# Side-chain replacements in a minibinder against a DUF5071 protein

The target was a DUF5071 domain-containing protein from Gammaproteobacteria.

Target sequence: MKKQQSGCGSGSVKGFSTGSLYGIYTMRLVPVDKFDDEACENMMAASNEDLVPYIDDLLECLQDLNWPIAGPVSERLSTLGVELVKPVLDVLNSDDDVWKYWIVSHFLYQVEKEVFQLCRFKLNSIKLHPTKGEVEEEVHDVVCELLLARKTA

Starting minibinder sequence: PPPSHAGASSEEARPRLRSLRRQLSEELREQIAFAREKPDTMSPSQLEIIIEVFREQFEEFFELLREAAQ

Folding the sequences together gives this model.
Amino acid sequence: MKKQQSGCGSGSVKGFSTGSLYGIYTMRLVPVDKFDDEACENMMAASNEDLVPYIDDLLECLQDLNWPIAGPVSERLSTLGVELVKPVLDVLNSDDDVWKYWIVSHFLYQVEKEVFQLCRFKLNSIKLHPTKGEVEEEVHDVVCELLLARKTA
Amino acid sequence: PPPSHAGASSEEARPRLRSLRRQLSEELREQIAFAREKPDTMSPSQLEIIIEVFREQFEEFFELLREAAQ
């Protein structure tokens, strides 16, 4: 890896045949709008290690699951491991109840069991002690459904 | 008869908070059991994530205990 202008000088188009095993991937990995299929394809081909720095940005693509790229982003992102937990908990601790709704009703069904298990305390906290916004935006409802659906391994 | 003050205003909340504390303490115990069973193959950065998650969960539980004491 080079520094300073290194994106241009590192042969940025090379090395994407099997993803970024050796970390030379320089393609755009975060869709900028609901039609950015190029970034979406790059994201789907990237390694999990290369996606970790972009988890927060990719979770923002899940603020409205009506976007065409939201499904693919959700599926690809859901294969990451414990690195997902803190960013997901940050969403669940936020005031954006619509975002929480989509994360709980869709994304958290797809994550690995390890990731889900590490989110369970917060999900139970919402179930047992929801805010008014969480009730009004149906976050409480979908949290209860998720906890029943994913009760065990 | 003494005037009803803060003690009366919290009567309906107290049983709910007690149930909340019990259920969340059980969840913490299950989370600890899960962490004990994890393979010893995690990277140092992954382990730090888990430690911070537990720290946050314990802090939230302690806040519930403080609220119940009021």

All structures and binding outcomes came from computational prediction, not measurement.

## The surface around target Arg120 and Phe121

Round 1 made the binder replacements Glu27Tyr and Phe34Leu in helix 1. Glu27 had lain against target Phe121, forming a salt bridge with Arg120 and a hydrogen bond to Asn124, while Phe34 had covered target Glu114, Gln117 and Leu118. Once both were in place, the binder was predicted to bind about as before, and the starting sequence remained the working design. Tyr27 met target Arg120 and Phe121 and hydrogen-bonded to the Leu118 backbone, while Leu34 touched target Lys113 and Gln117. These contacts may have offset the lost salt bridge.

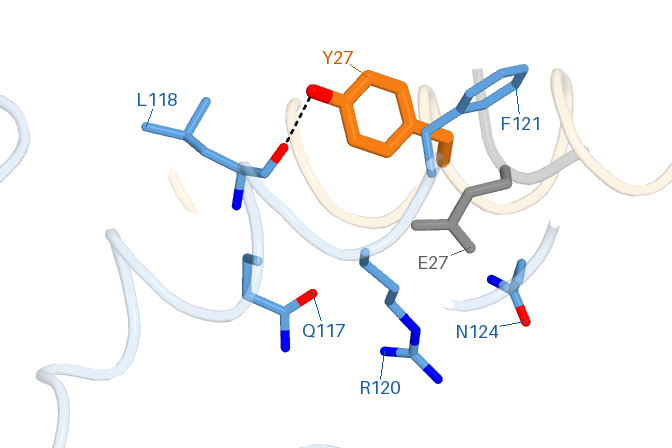
Glu27Tyr, with the old side chain gray, the new one orange, and target residues including Leu118, Arg120 and Phe121 blue. Dashes in these pictures mark polar contacts in a single prediction; the text counts only contacts that most of the models share.

Round 2 introduced Phe61Glu and Glu67Asp in helix 2, where the original residues had only grazed target Phe121 and His129, respectively. With these replacements, the binder was predicted to hold the target far less firmly. No reliable pose emerged, but a carboxylate may have been poorly suited to the neighbourhood of the target's aromatic ring.

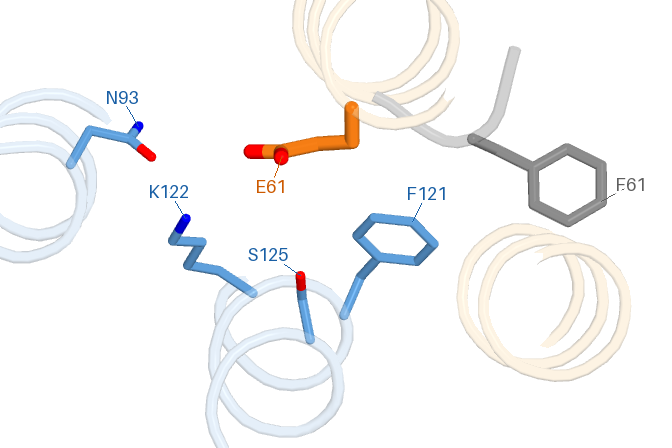
Phe61Glu superposed on the earlier design's pose, near target Phe121, Lys122 and Ser125.

Round 3 combined Glu27Arg with Glu56Leu. The two glutamates, one on each helix, had formed salt bridges with target Arg120 and Lys86, respectively. In silico, the variant's affinity declined relative to the working design. Its placement was uncertain, although repulsion between binder Arg27 and target Arg120 was a plausible contributor.

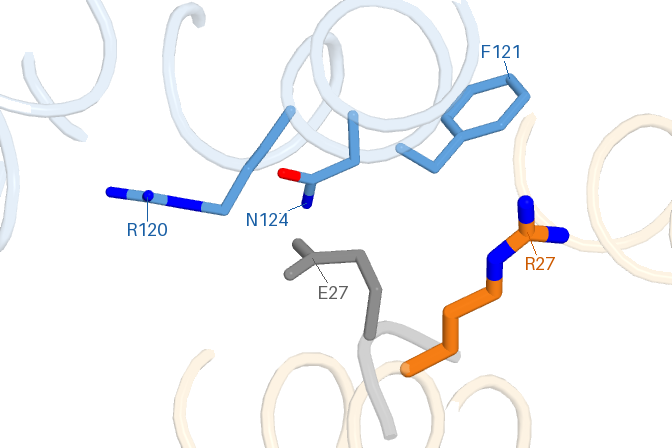
Glu27Arg beside target Arg120, Phe121 and Asn124.

Round 4 tested Glu60Asp and Phe61His in helix 2. Glu60 had rested on target Phe121 and hydrogen-bonded to Ser125, with binder Phe61 at the edge of that patch. The variant showed reduced predicted binding. Its contacts could not be assigned, but a shorter acid and a more polar ring may have covered target Phe121 less well.

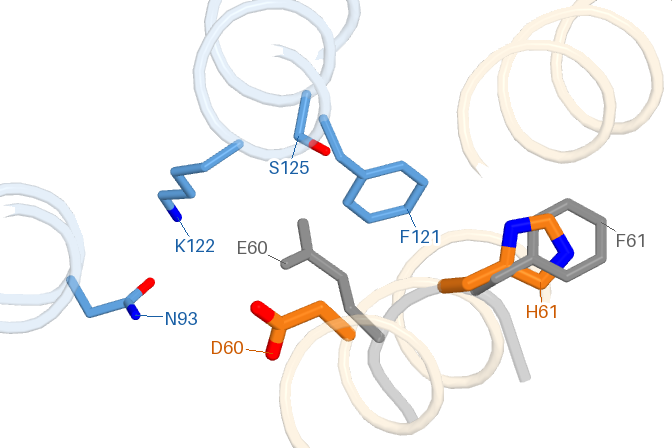
Glu60Asp and Phe61His with target Asn93, Phe121, Lys122 and Ser125.

Round 5 brought together Glu27Asp, Glu52Asp and Gln57Ser. Glu27 had paired with target Arg120, while on helix 2 Glu52 had brushed target Lys86 and Gln57 had leaned on target Phe121. The predicted consequence was weakened binding. No dependable pose was found. All three side chains became shorter, so loss of reach was a reasonable guess.

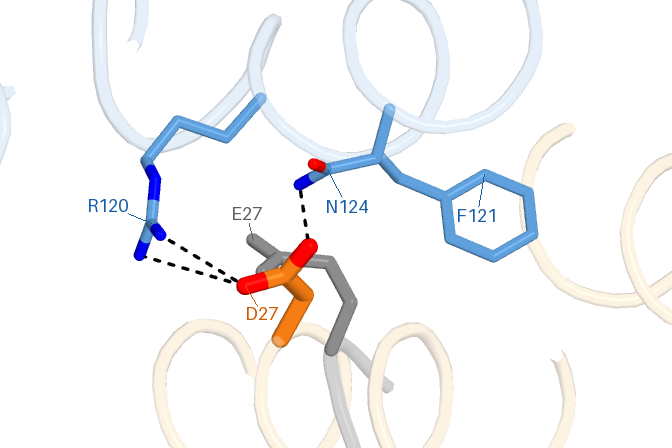
Glu27Asp near target Arg120, Phe121 and Asn124.

## The charged flanks and the face of helix 1

Round 6 made Glu30Gly in helix 1 and Glu56Asp in helix 2, replacing salt-bridge partners of target Arg120 and Lys86, respectively. Grafting them onto the working design improved its predicted grip, and both were carried forward. Gly30 only skimmed target Gln117, and Asp56 made no lasting contact. The contacts did not explain the gain, but suggested that these two bridges were dispensable.

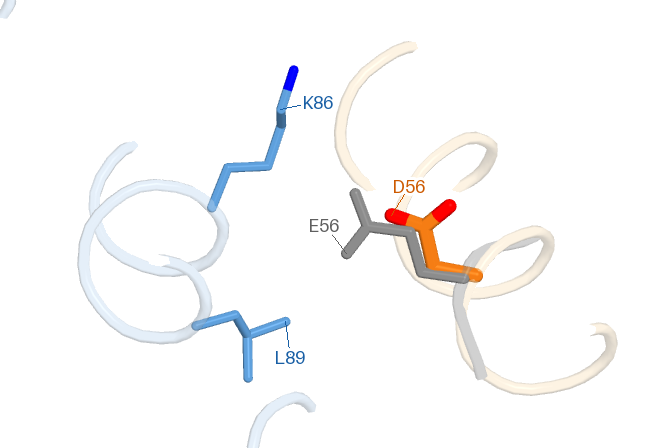
Glu56Asp with target Lys86 and Leu89.

Round 7 paired Gly30Ala with Phe61Leu. Gly30 had sat at the fringe of target Gln117, and Phe61 now rested against target Phe121. Once the pair was introduced, the binder was expected to bind more loosely. Ala30 had no stable partner, while Leu61 still met target Phe121. These small differences did not reveal which replacement was responsible.

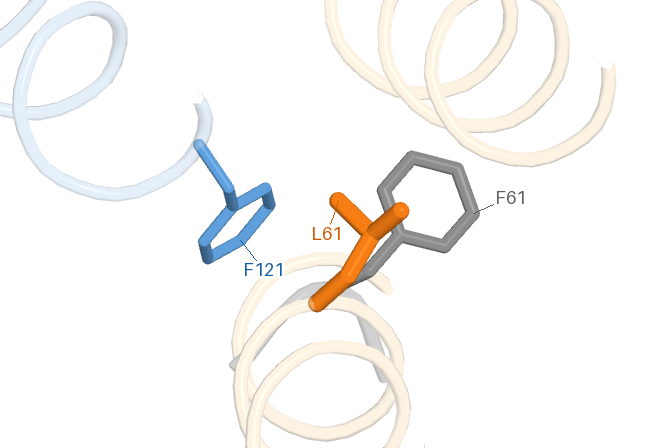
Phe61Leu beside target Phe121.

Round 8 altered helix 1 with Leu24Phe, Phe34His and Lys38Gly. Leu24 had contacted target Phe121, Asn124 and Ser125, Phe34 had covered target Glu114, Gln117 and Leu118, and Lys38 had formed a salt bridge with target Glu114. With all three, the modelled binder held the target much less firmly. No trustworthy pose resulted. Crowding at position 24, a more polar ring at 34 and a lost charge pair could each have contributed.

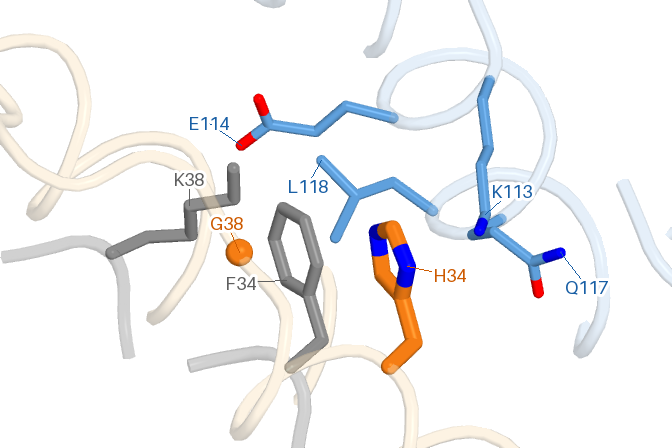
Phe34His and Lys38Gly near target Lys113, Glu114, Gln117 and Leu118.

Round 9 combined Leu28Ala and Phe34Leu in helix 1. Leu28 had touched target Phe121, and Phe34 had spanned target Glu114, Gln117 and Leu118. Computed affinity fell below that of the working design. Ala28 no longer reached the target, and Leu34 only grazed target Glu114. Reduced hydrophobic coverage was the likely cause, although Phe34Leu had been tolerated alongside Glu27Tyr.

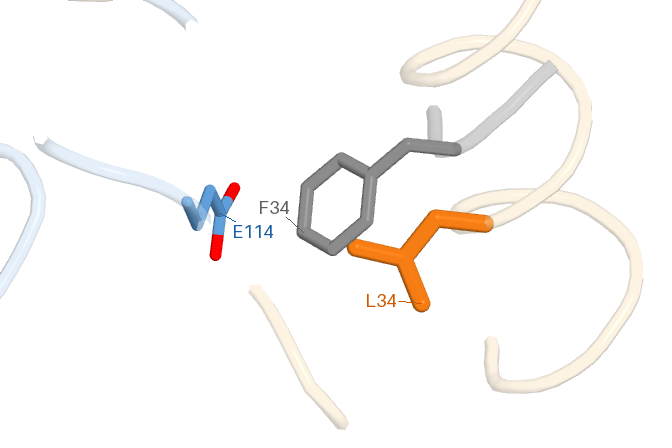
Phe34Leu near target Glu114, with the old binder superposed on the new pose.

## The target's Val82 to Leu89 stretch and Phe121 patch

Round 10 introduced Leu28Tyr, Gln46Tyr and Val53Met. Leu28 had adjoined target Phe121. On helix 2, Gln46 had lain against target Val82 and hydrogen-bonded to Glu83, while Val53 had met target Val85 and Leu89. The variant showed greatly reduced binding in the prediction. It could not be placed reliably, and the three larger side chains may have overfilled the interface.

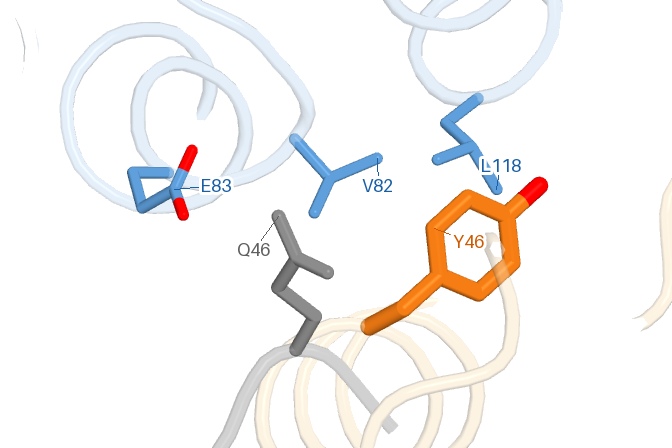
Gln46Tyr overlaid on the earlier design's pose, with target Val82, Glu83 and Leu118.

Round 11 tested Gln46Met and Glu52Leu in helix 2. Gln46 had hydrogen-bonded to target Glu83, and Glu52 now formed a salt bridge with target Lys86. The computed consequence was sharply weakened binding. The geometry was unresolved, but neither nonpolar side chain could reproduce those polar interactions, which may account for the loss.

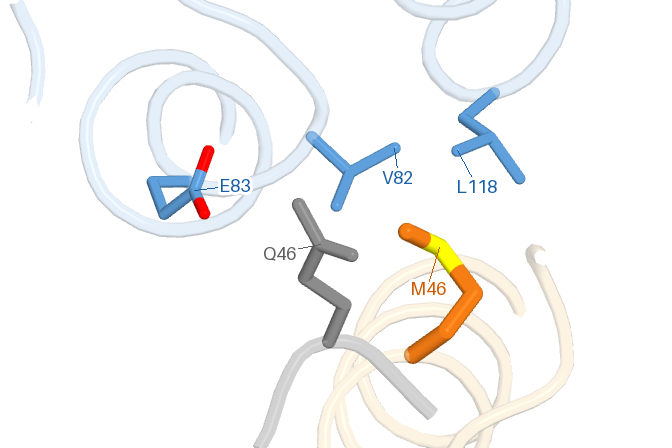
Gln46Met placed on the earlier design's pose, near target Val82, Glu83 and Leu118.

Round 12 paired Leu28Tyr with Glu52Trp, at positions that had engaged target Phe121 and Lys86, respectively. Adding them to the working design greatly loosened its predicted grip. No clear arrangement emerged. The bulky rings may have fitted poorly, and tryptophan offered no negative charge to the target lysine.

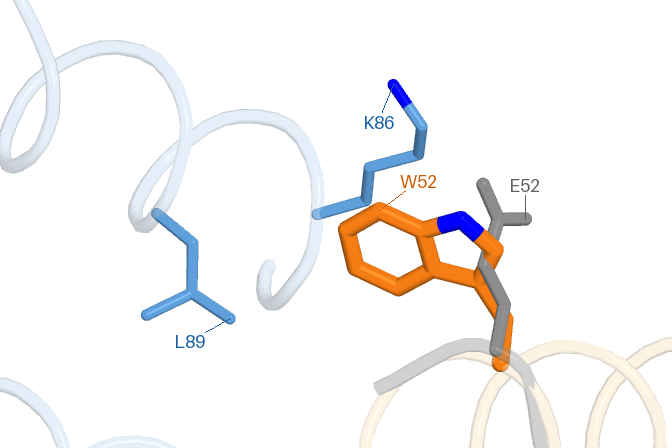
Glu52Trp beside target Lys86 and Leu89.

Round 13 made Glu27Lys and Glu60Leu. Both glutamates had flanked target Phe121, with Glu27 bonding to target Arg120 and Asn124, and Glu60 to target Ser125. Once both were replaced, the binder was predicted to bind far more loosely. Its pose was uncertain. As in round 3, a positive charge facing target Arg120 was a likely liability, though neither round isolated it.

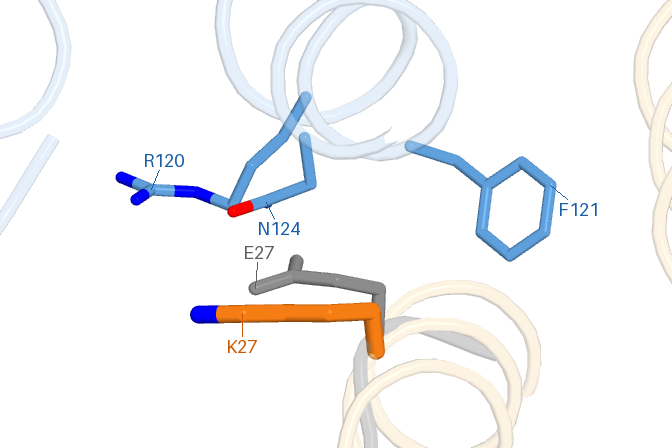
Glu27Lys with target Arg120, Phe121 and Asn124.

Round 14 introduced Ile49Val and Ile50Val in helix 2. Ile49 had rested on target Val82 and Glu83, and Ile50 had just reached target Leu118. With two valines, the modelled binder held the target less firmly. Val49 kept only a glancing contact with target Val82, whereas Val50 met target Val82 and Leu118. The packing lost at position 49 may have outweighed that gain.

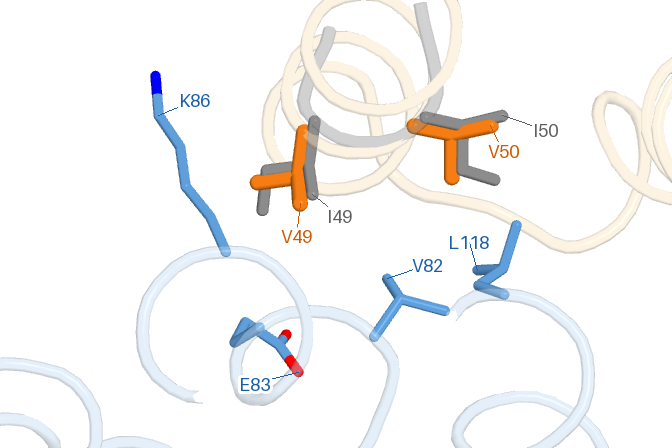
Ile49Val and Ile50Val among target Val82, Glu83, Lys86 and Leu118.

Round 15 combined Leu20Val and Glu27Thr in helix 1 with Phe54Ala in helix 2. Leu20 had touched target Leu128 and His129, Glu27 had engaged target Arg120, Phe121 and Asn124, and Phe54 had lacked a consistent partner. In silico, affinity declined relative to the working design. Thr27 merely brushed target Phe121, and neither Val20 nor Ala54 held a contact. The shorter helix 1 side chains probably could not span the gap.

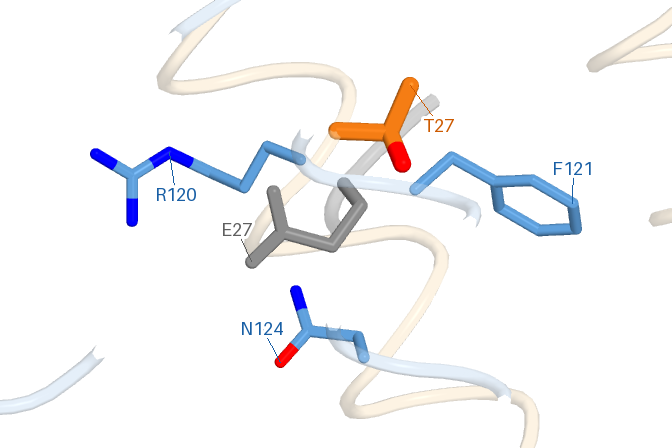
Glu27Thr near target Arg120, Phe121 and Asn124.

## The surface around target Leu118 and Val82

Round 16 tested Ala35Tyr in helix 1 with Phe61Leu in helix 2. Ala35 had made no persistent contact, and Phe61 had leaned on target Phe121. The variant showed improved predicted binding and became the working design. Tyr35 lay against target Leu118 and hydrogen-bonded to the Glu114 backbone, while Leu61 disengaged. Tyrosine plausibly suited this site by offering both a nonpolar ring and a hydroxyl, although neither replacement was tested alone.

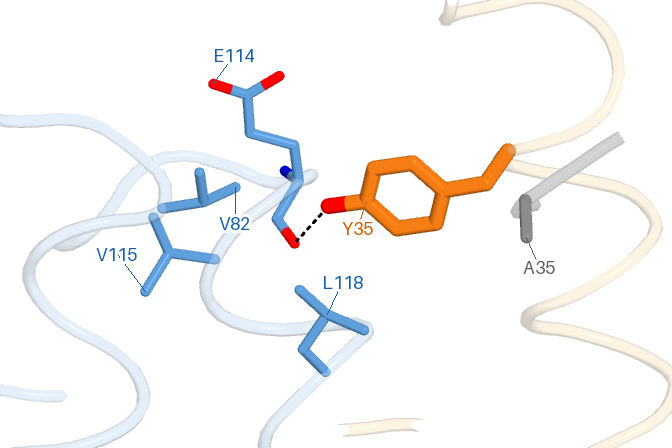
Ala35Tyr with target Val82, Glu114, Val115 and Leu118.

Round 17 changed helix 2 with Gln46Phe, Ile49His and Ile50Met. All three original residues had touched target Val82, and the first two had also engaged target Glu83. The predicted consequence was much weaker binding. No convincing pose was obtained, but losing the glutamine's hydrogen bond while reshaping the aliphatic cluster may have spoiled the fit.

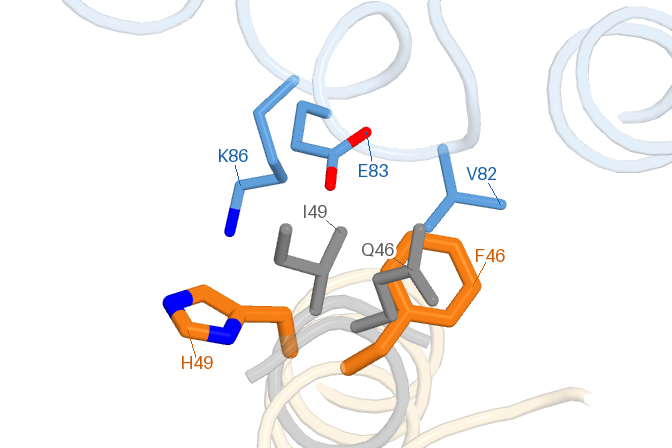
Gln46Phe and Ile49His superposed on the earlier design's pose, near target Val82, Glu83 and Lys86.

Round 18 paired Gln46Ile with Glu60Met. Gln46 had contacted target Val82 and Glu83, and Glu60, farther along helix 2, had rested on target Phe121. Grafting the pair onto the working design severely loosened its computed grip. The new contacts were undetermined. Like the other replacements tried at position 46, isoleucine removed the amide that bonded to target Glu83, a possible shared cause.

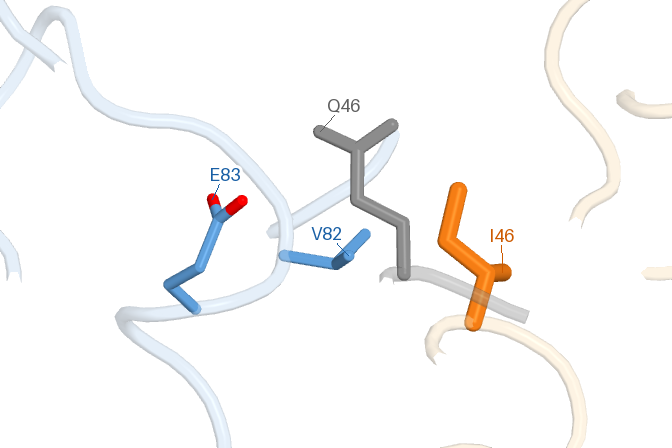
Gln46Ile overlaid on the earlier design's pose, beside target Val82 and Glu83.

Round 19 made Pro2Gly and His5Tyr in the binder's N-terminal loop and Gln31Asn in helix 1. The loop residues had lacked stable contacts, while Gln31 had touched target Gln117 and Leu118 and hydrogen-bonded to the Gln117 backbone. Once these were introduced, the binder was predicted to bind more tightly, and all three were kept. Gly2 and Tyr5 stayed unengaged, and Asn31 hydrogen-bonded to target Gln117. Binder Phe54 now met target Leu118, and binder Gln57 bonded to that leucine's backbone. The shorter amide may have let helix 2 settle closer, although a contribution from the loop could not be excluded.

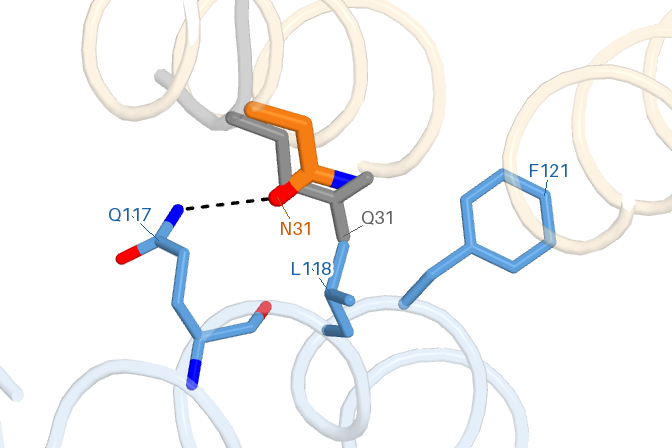
Gln31Asn with target Gln117, Leu118 and Phe121.

## The interface as a whole

The working design after round 19 was the best overall, with predicted binding far stronger than at the start. It carried Pro2Gly, His5Tyr, Glu30Gly, Gln31Asn, Ala35Tyr, Glu56Asp and Phe61Leu.

Final sequence: PGPSYAGASSEEARPRLRSLRRQLSEELRGNIAFYREKPDTMSPSQLEIIIEVFRDQFEELFELLREAAQ

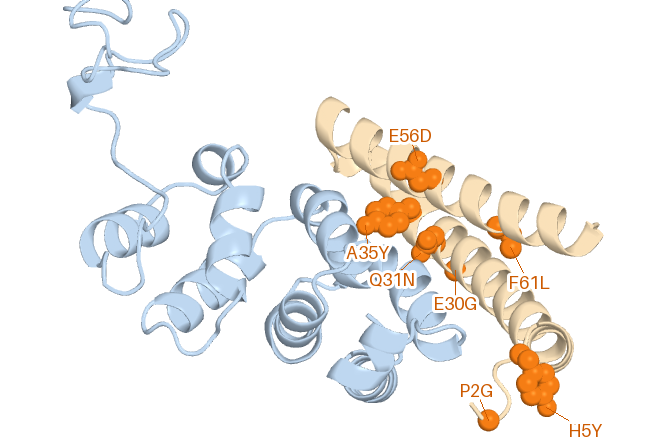
The whole final complex, with the target pale blue, the binder pale orange and side chains that differ from the start as orange spheres.

The predictions favored two helices covering the target's hydrophobic side chains with closely fitted partners. On helix 1, Leu20 met target Leu128, Leu24 and Leu28 met target Phe121, and the rings of Phe34 and Tyr35 covered the region from target Lys113 to Leu118. On helix 2, Ile49, Ile50, Val53 and Phe54 supplied nonpolar surface for target Val82, Val85 and Leu118, while the long side chains of Gln57 and Glu60 flanked target Phe121.

Around this packing, the favored polar partners were binder Glu27 for target Arg120 and Asn124, binder Gln46 for target Glu83, binder Glu52 for target Lys86, and a short amide at position 31 for target Gln117. Tyrosine was tolerated at position 27 in one combination, and the original salt bridges from positions 30 and 56 were not required.

Because replacements always came in groups, individual preferences remained inferences. The predictions disfavored binders with a positive or shortened side chain at position 27, smaller aliphatic residues at 20, 28 or 49, or aromatic bulk at 24 or 28, as well as those that gave up Gln46, Glu52 or Glu60.